An antibody Fv against an archaeal DUF4364 family protein

The starting design was an antibody Fv that had no reliably predicted position on its target, a DUF4364 family protein (possibly one domain of it) from a Candidatus Bathyarchaeota archaeon. All structures and outcomes described here are a model's predictions, unverified by experiment.

Target sequence: MKNLNTELAKVILHELNRQPLSRTELEKHTLQKAGTHATFESTFNHLVYGGYVEKNSPKYRAKYVMTDKGVAMLKALEESKH

Starting design: VH: EVQLQESGAELMKPGASVKISCKATGYTFNKYDMEWIKQRPGHSLEWIGEIDLGEGSGYYNEKVKGKVTFTADASSNTAYMQLSSLTSEDSAVYYCARIGLGFRYWGQGTTLTVSS VL: DIELTQSPATLSVTPGDSVSLSCRASQSVEDDLHWYQQKSHESPRLLIKYADQLLSGIPSRFSGSGSGTDFTLSINSVETEDFGVYFCQQVKSDRVTFGGGTKLDIK

Numbering runs sequentially along each chain. Each mutant was made from the baseline, the best design up to that point.

Heavy-chain G100R replaced a CDR-H3 glycine that had no assignable contacts. It rendered the binder less potent in predicted binding. The complex remained ill defined, so contacts offered no explanation.

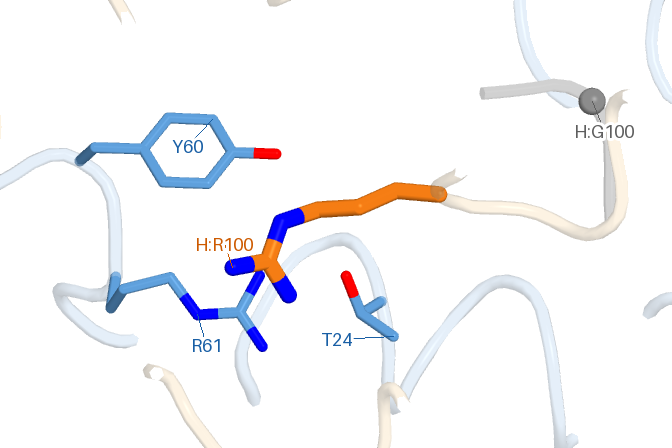
Heavy-chain G100R near target T24, Y60 and R61, with the old binder laid onto the new pose, the old side chain gray, the new one orange and target residues blue. Throughout, dashed lines are the polar contacts of just the one model drawn; a bond that most other predictions lack is treated as absent in the text.

Heavy-chain E35H removed an acid from CDR-H1, its partners likewise unknown. The mutant's predicted affinity came out behind the baseline's, and no dependable pose emerged.

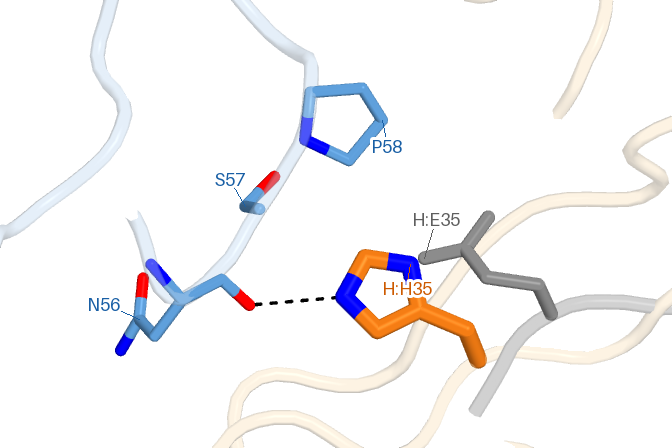
Heavy-chain E35H with target N56, S57 and P58.

Heavy-chain K31N/I99S/R104D changed three residues of uncertain placement in CDR-H1 and CDR-H3. Following these mutations, the Fv was expected to bind more weakly. It still lacked a clear site, and no single change could be blamed.

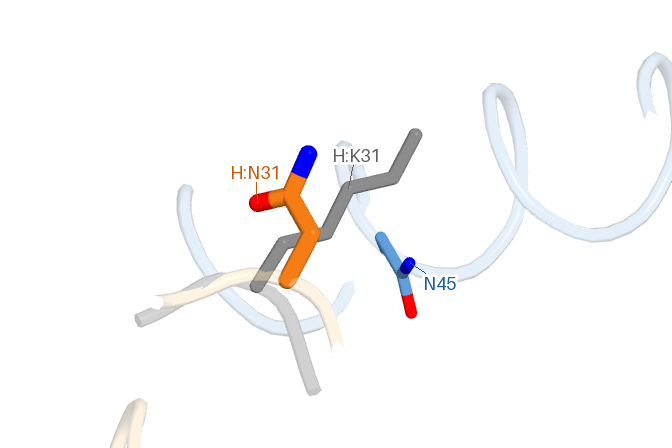
Heavy-chain K31N near target N45, with the old binder laid onto the new pose.

Light-chain D94Y put an aromatic ring in place of a CDR-L3 acid with no established partner. Against the baseline, it likely lost on binding. The pose was again too uncertain to show why.

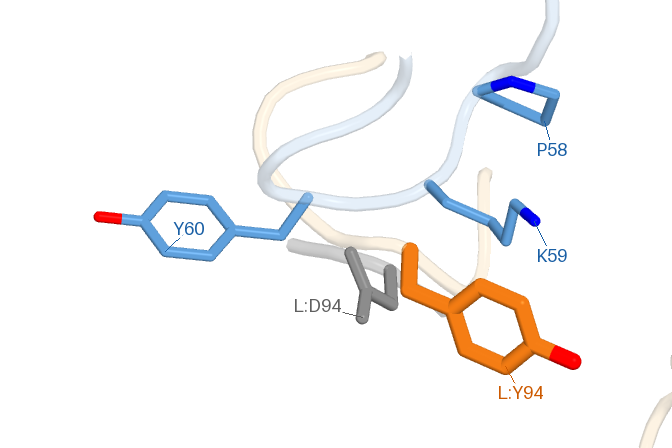
Light-chain D94Y with target P58, K59 and Y60.

Heavy-chain D33H replaced a CDR-H1 acid whose contacts were also undefined. With this mutation, binding was likely to be better, and the mutant became the baseline. The Fv now took a definite position, with heavy-chain H33 resting against target N56 and S57 and forming a backbone-to-backbone hydrogen bond with N56. Since that bond needs no particular side chain, histidine probably helped through packing, or by avoiding the cost of burying a charge.

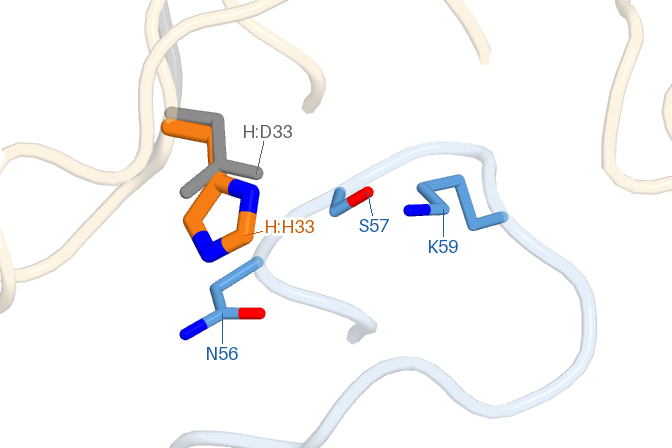
Heavy-chain D33H with target N56, S57 and K59.

Heavy-chain Y59D replaced a CDR-H2 tyrosine that only grazed target K59. It rendered the binder more potent in the model and was kept. The aspartate lay against that lysine and formed a salt bridge with it, while light-chain K92 gained contact with target Y60. Pairing opposite charges was the likely benefit.

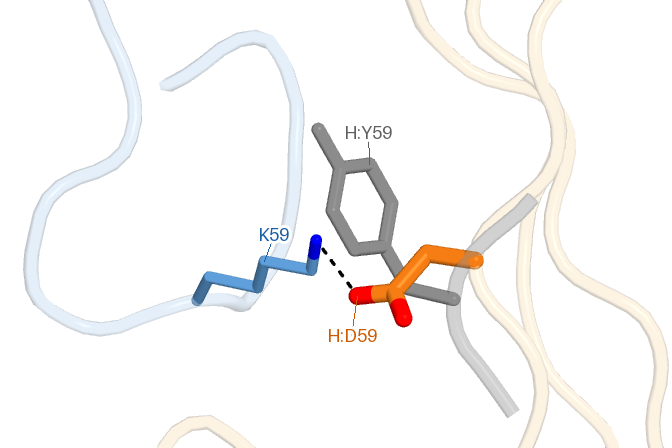
Heavy-chain Y59D with target K59.

Heavy-chain H33F/F103V was combined with light-chain Q53Y. The histidine had held target N56 and S57, the phenylalanine had leaned on target P58, and the glutamine had touched target Y49. Predicted affinity came out far behind the baseline's. Heavy-chain F33 preserved the histidine's contacts and light-chain Y53 added a hydrogen bond to the backbone of target Y49, but heavy-chain V103 made no lasting contact. Aromatic rings stack well on proline, so losing that pairing was a plausible cause, though it was not isolated.

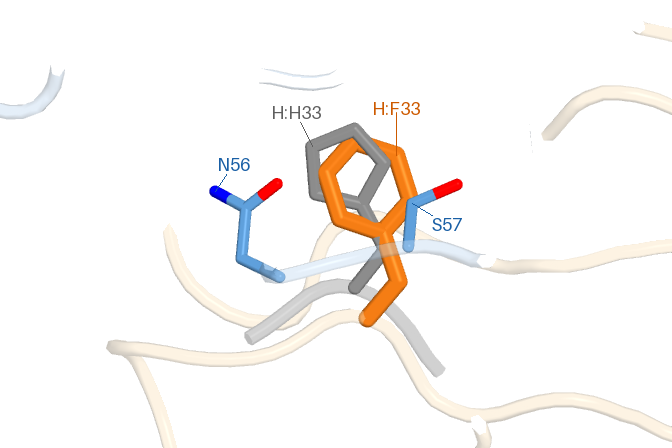
Heavy-chain H33F with target N56 and S57.

Heavy-chain K31N/I99S came with light-chain V96L. The lysine had touched target V65 and bonded to the backbone of target M66, the isoleucine had lain along target K55 through P58, and the valine had met P58. Following these mutations, modelled binding was far weaker. Heavy-chain N31 contacted target P20 and V65, both new heavy-chain residues hydrogen-bonded to target N56, and light-chain L96 disengaged. The pose shifted, gaining a salt bridge to target K63 but breaking the backbone bond of heavy-chain H33. That rearrangement may have mattered more than any one side chain.

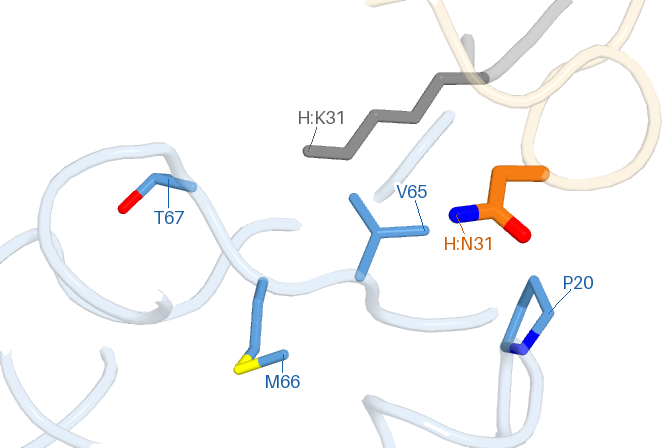
Heavy-chain K31N with target P20, V65, M66 and T67.

Heavy-chain E35Y/R98I/F103Y was joined by light-chain D94K. The glutamate and phenylalanine had contacted target P58, the arginine had formed a salt bridge with target E54, and the aspartate had touched target K59 and bonded to the backbone of target Y60. With these changes, binding was likely far poorer than the baseline's. The Fv lost its defined position, perhaps because charge matching and the fit around the proline were disturbed together.

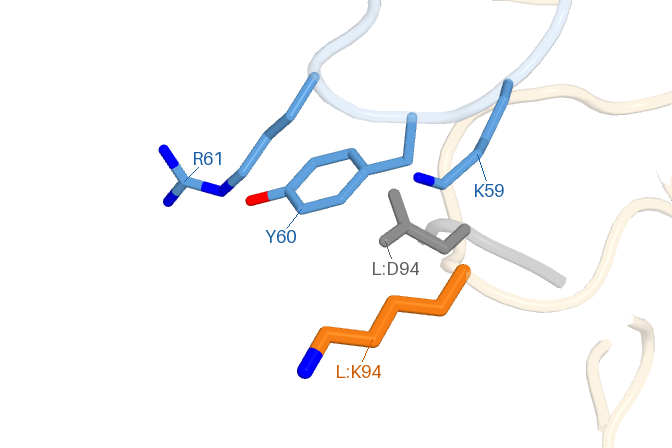
Light-chain D94K with target K59, Y60 and R61.

Heavy-chain Y32W enlarged a residue that hydrogen-bonded to target E54 and rested on target E54, N56 and V65. With this mutation alone, binding was likely to be poorer. Tryptophan kept the packing but lost the hydrogen bond. Heavy-chain K31 also let go of target V65 and M66, and heavy-chain I99 of target K55, suggesting that these neighbours accommodated the larger ring poorly.

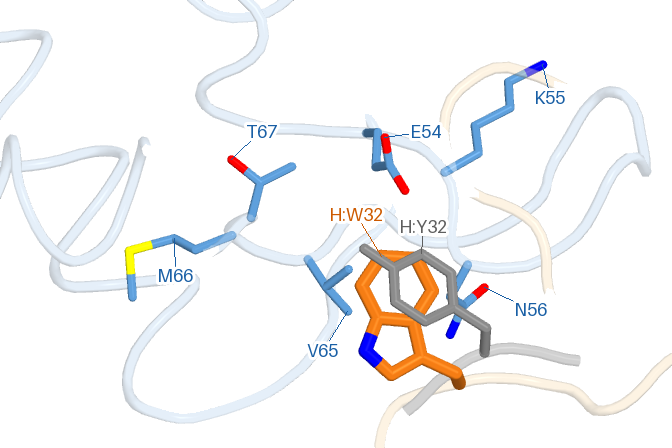
Heavy-chain Y32W with target E54, K55, N56, V65 and M66.

Heavy-chain K31N/Y32W/L53P was paired with light-chain D52S. The lysine had engaged target V65 and M66, and the tyrosine target E54, N56 and V65, while the other two had no persistent contacts. The set rendered the binder more potent in predicted binding and became the baseline. Heavy-chain N31 lay against target P20 and V65 and bonded through its backbone to target N56, and heavy-chain W32 retained the aromatic packing. Heavy-chain W47 reached target K59 and heavy-chain E55 paired with target K63, although heavy-chain E50 and R98 lost their salt bridges. Asparagine may have suited the adjacent tryptophan better than lysine did, but the other two mutations could have helped indirectly.

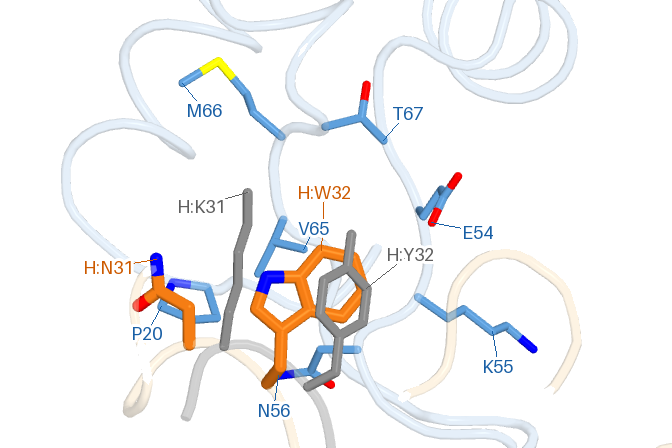
Heavy-chain Y32W and K31N with target P20, E54, N56 and V65.

Heavy-chain G100E added an acid where glycine had just brushed target E54. Its computed affinity fell behind the baseline's. The two glutamates sat close together, and heavy-chain W47 left target K59, though heavy-chain E50 regained its salt bridge there. Repulsion probably contributed, but the earlier loss with arginine suggested that glycine's small size or flexibility also mattered.

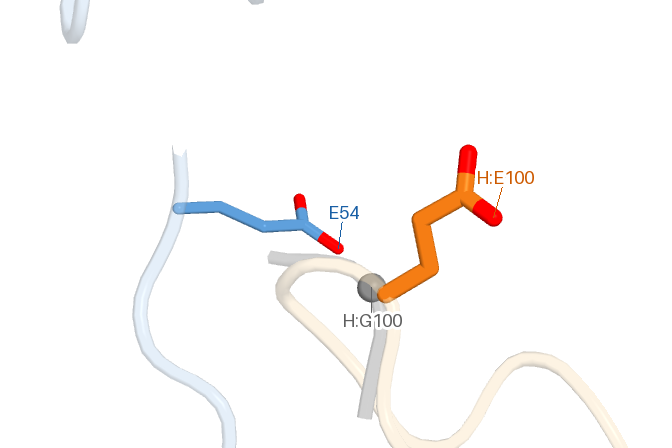
Heavy-chain G100E with target E54.

Heavy-chain N31L/W32Y/E50Q/L101R altered the pair covering target P20, E54, N56 and V65, a glutamate that bonded to target S57 and touched target K59, and a leucine resting on target E54. Following these mutations, the Fv was predicted to bind more weakly. Heavy-chain L31 kept the asparagine's contacts, heavy-chain Y32 and R98 renewed their bonds to target E54, and heavy-chain R101 bonded to the backbone of target V48. However, heavy-chain Q50 lacked the bond to target S57, and heavy-chain W47 lost target K59. Those losses may have outweighed the gains.

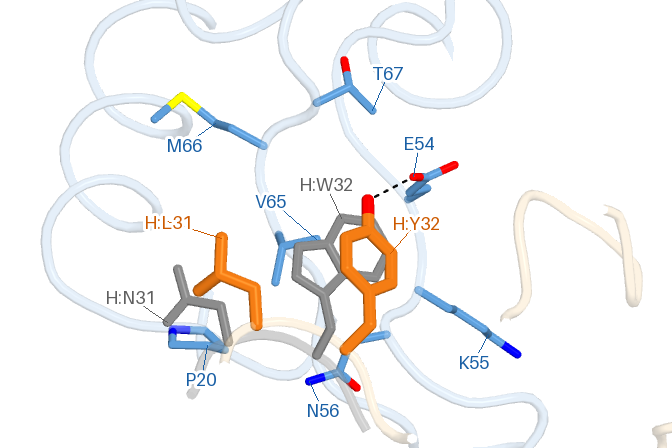
Heavy-chain W32Y and N31L with target P20, E54, N56 and V65.

Heavy-chain E50D/E55K/G100K/L101V changed the glutamate at target S57 and K59, the glutamate paired with target K63, and two residues beside target E54. Against the baseline, it likely lost on binding. Heavy-chain D50 and K100 formed salt bridges with target K59 and E54, respectively. Yet the bond to target S57 disappeared, heavy-chain K55 faced the like charge of target K63, and heavy-chain V101 fell out of steady contact. The new ion pairs apparently could not compensate.

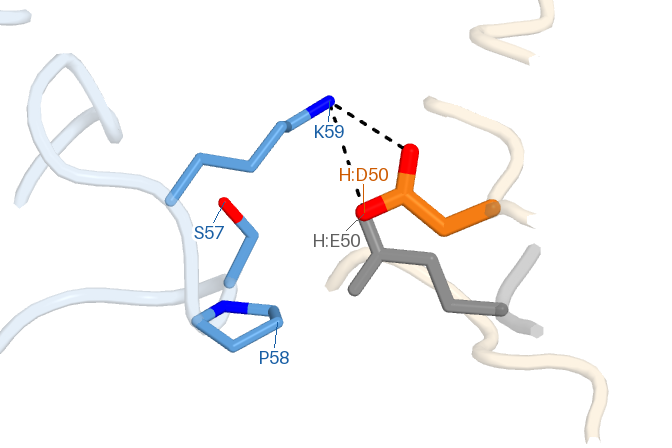
Heavy-chain E50D with target S57, P58 and K59.

Heavy-chain E50N/D59Y/I99P/F103D replaced four residues that together gripped the target loop from N56 to K59. With these mutations, binding was likely to be far poorer. No reliable pose survived, plausibly because two acids beside target K59 and the ring against target P58 were removed at once.

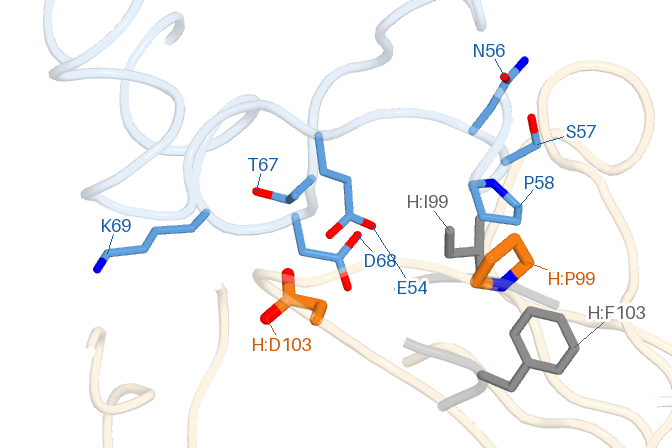
Heavy-chain I99P and F103D with target E54, N56, S57 and P58.

Heavy-chain I99S/L101A was combined with light-chain D94E. The isoleucine had lain along target N56 to P58, the leucine against target E54, and the aspartate against target K59 with a bond to the backbone of target Y60. The mutations rendered the binder more potent in the model and were kept. Heavy-chain A101 still touched target E54 and now hydrogen-bonded to it through its backbone. Heavy-chain S99 and light-chain E94 only skimmed the former partners, and heavy-chain E35 and light-chain V96 left target P58. Smaller side chains may have let the CDR-H3 backbone approach more closely, but the contacts explained the gain only partly.

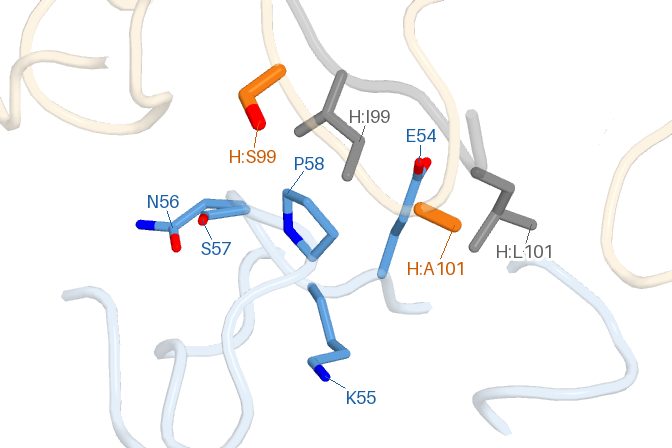
Heavy-chain I99S and L101A with target E54 through P58.

That mutant was the best design overall, with a confidently modelled interface and far better predicted binding than the start. It carried heavy-chain K31N/Y32W/D33H/L53P/Y59D/I99S/L101A and light-chain D52S/D94E.

Final design: VH: EVQLQESGAELMKPGASVKISCKATGYTFNNWHMEWIKQRPGHSLEWIGEIDPGEGSGDYNEKVKGKVTFTADASSNTAYMQLSSLTSEDSAVYYCARSGAGFRYWGQGTTLTVSS VL: DIELTQSPATLSVTPGDSVSLSCRASQSVEDDLHWYQQKSHESPRLLIKYASQLLSGIPSRFSGSGSGTDFTLSINSVETEDFGVYFCQQVKSERVTFGGGTKLDIK

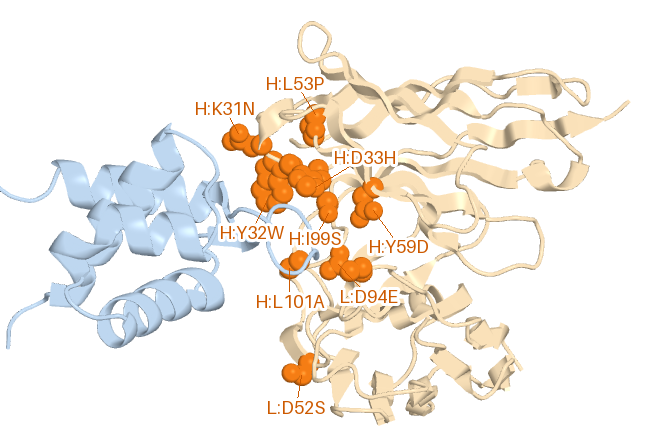
The whole final complex, with the target pale blue, the binder pale orange and side chains that differ from the start as orange spheres.

The predictions favored a binder that held the target's N56 to K59 loop and the nearby strand residues E54 and V65, mainly through the heavy chain. The clearest preferences, each isolated by a single mutation, were histidine at heavy-chain 33 against target N56 and S57, and aspartate at heavy-chain 59 opposite target K59. Combined mutants supported heavy-chain N31 together with W32 over target V65, glutamate at heavy-chain 50 reaching target S57, and a small residue at heavy-chain 101 offering its backbone to target E54. Target P58 was best served by the nonpolar surfaces of heavy-chain F103 and light-chain V91.

The predictions disfavored long, charged replacements for heavy-chain G100, like charges beside target E54 or K63, and tryptophan at heavy-chain 32 without accompanying changes. Every mutant that replaced heavy-chain F103 fared far worse, although each also carried other mutations. Extra salt bridges or hydrogen bonds did not rescue mutants that gave up their established bonds to target N56 or S57.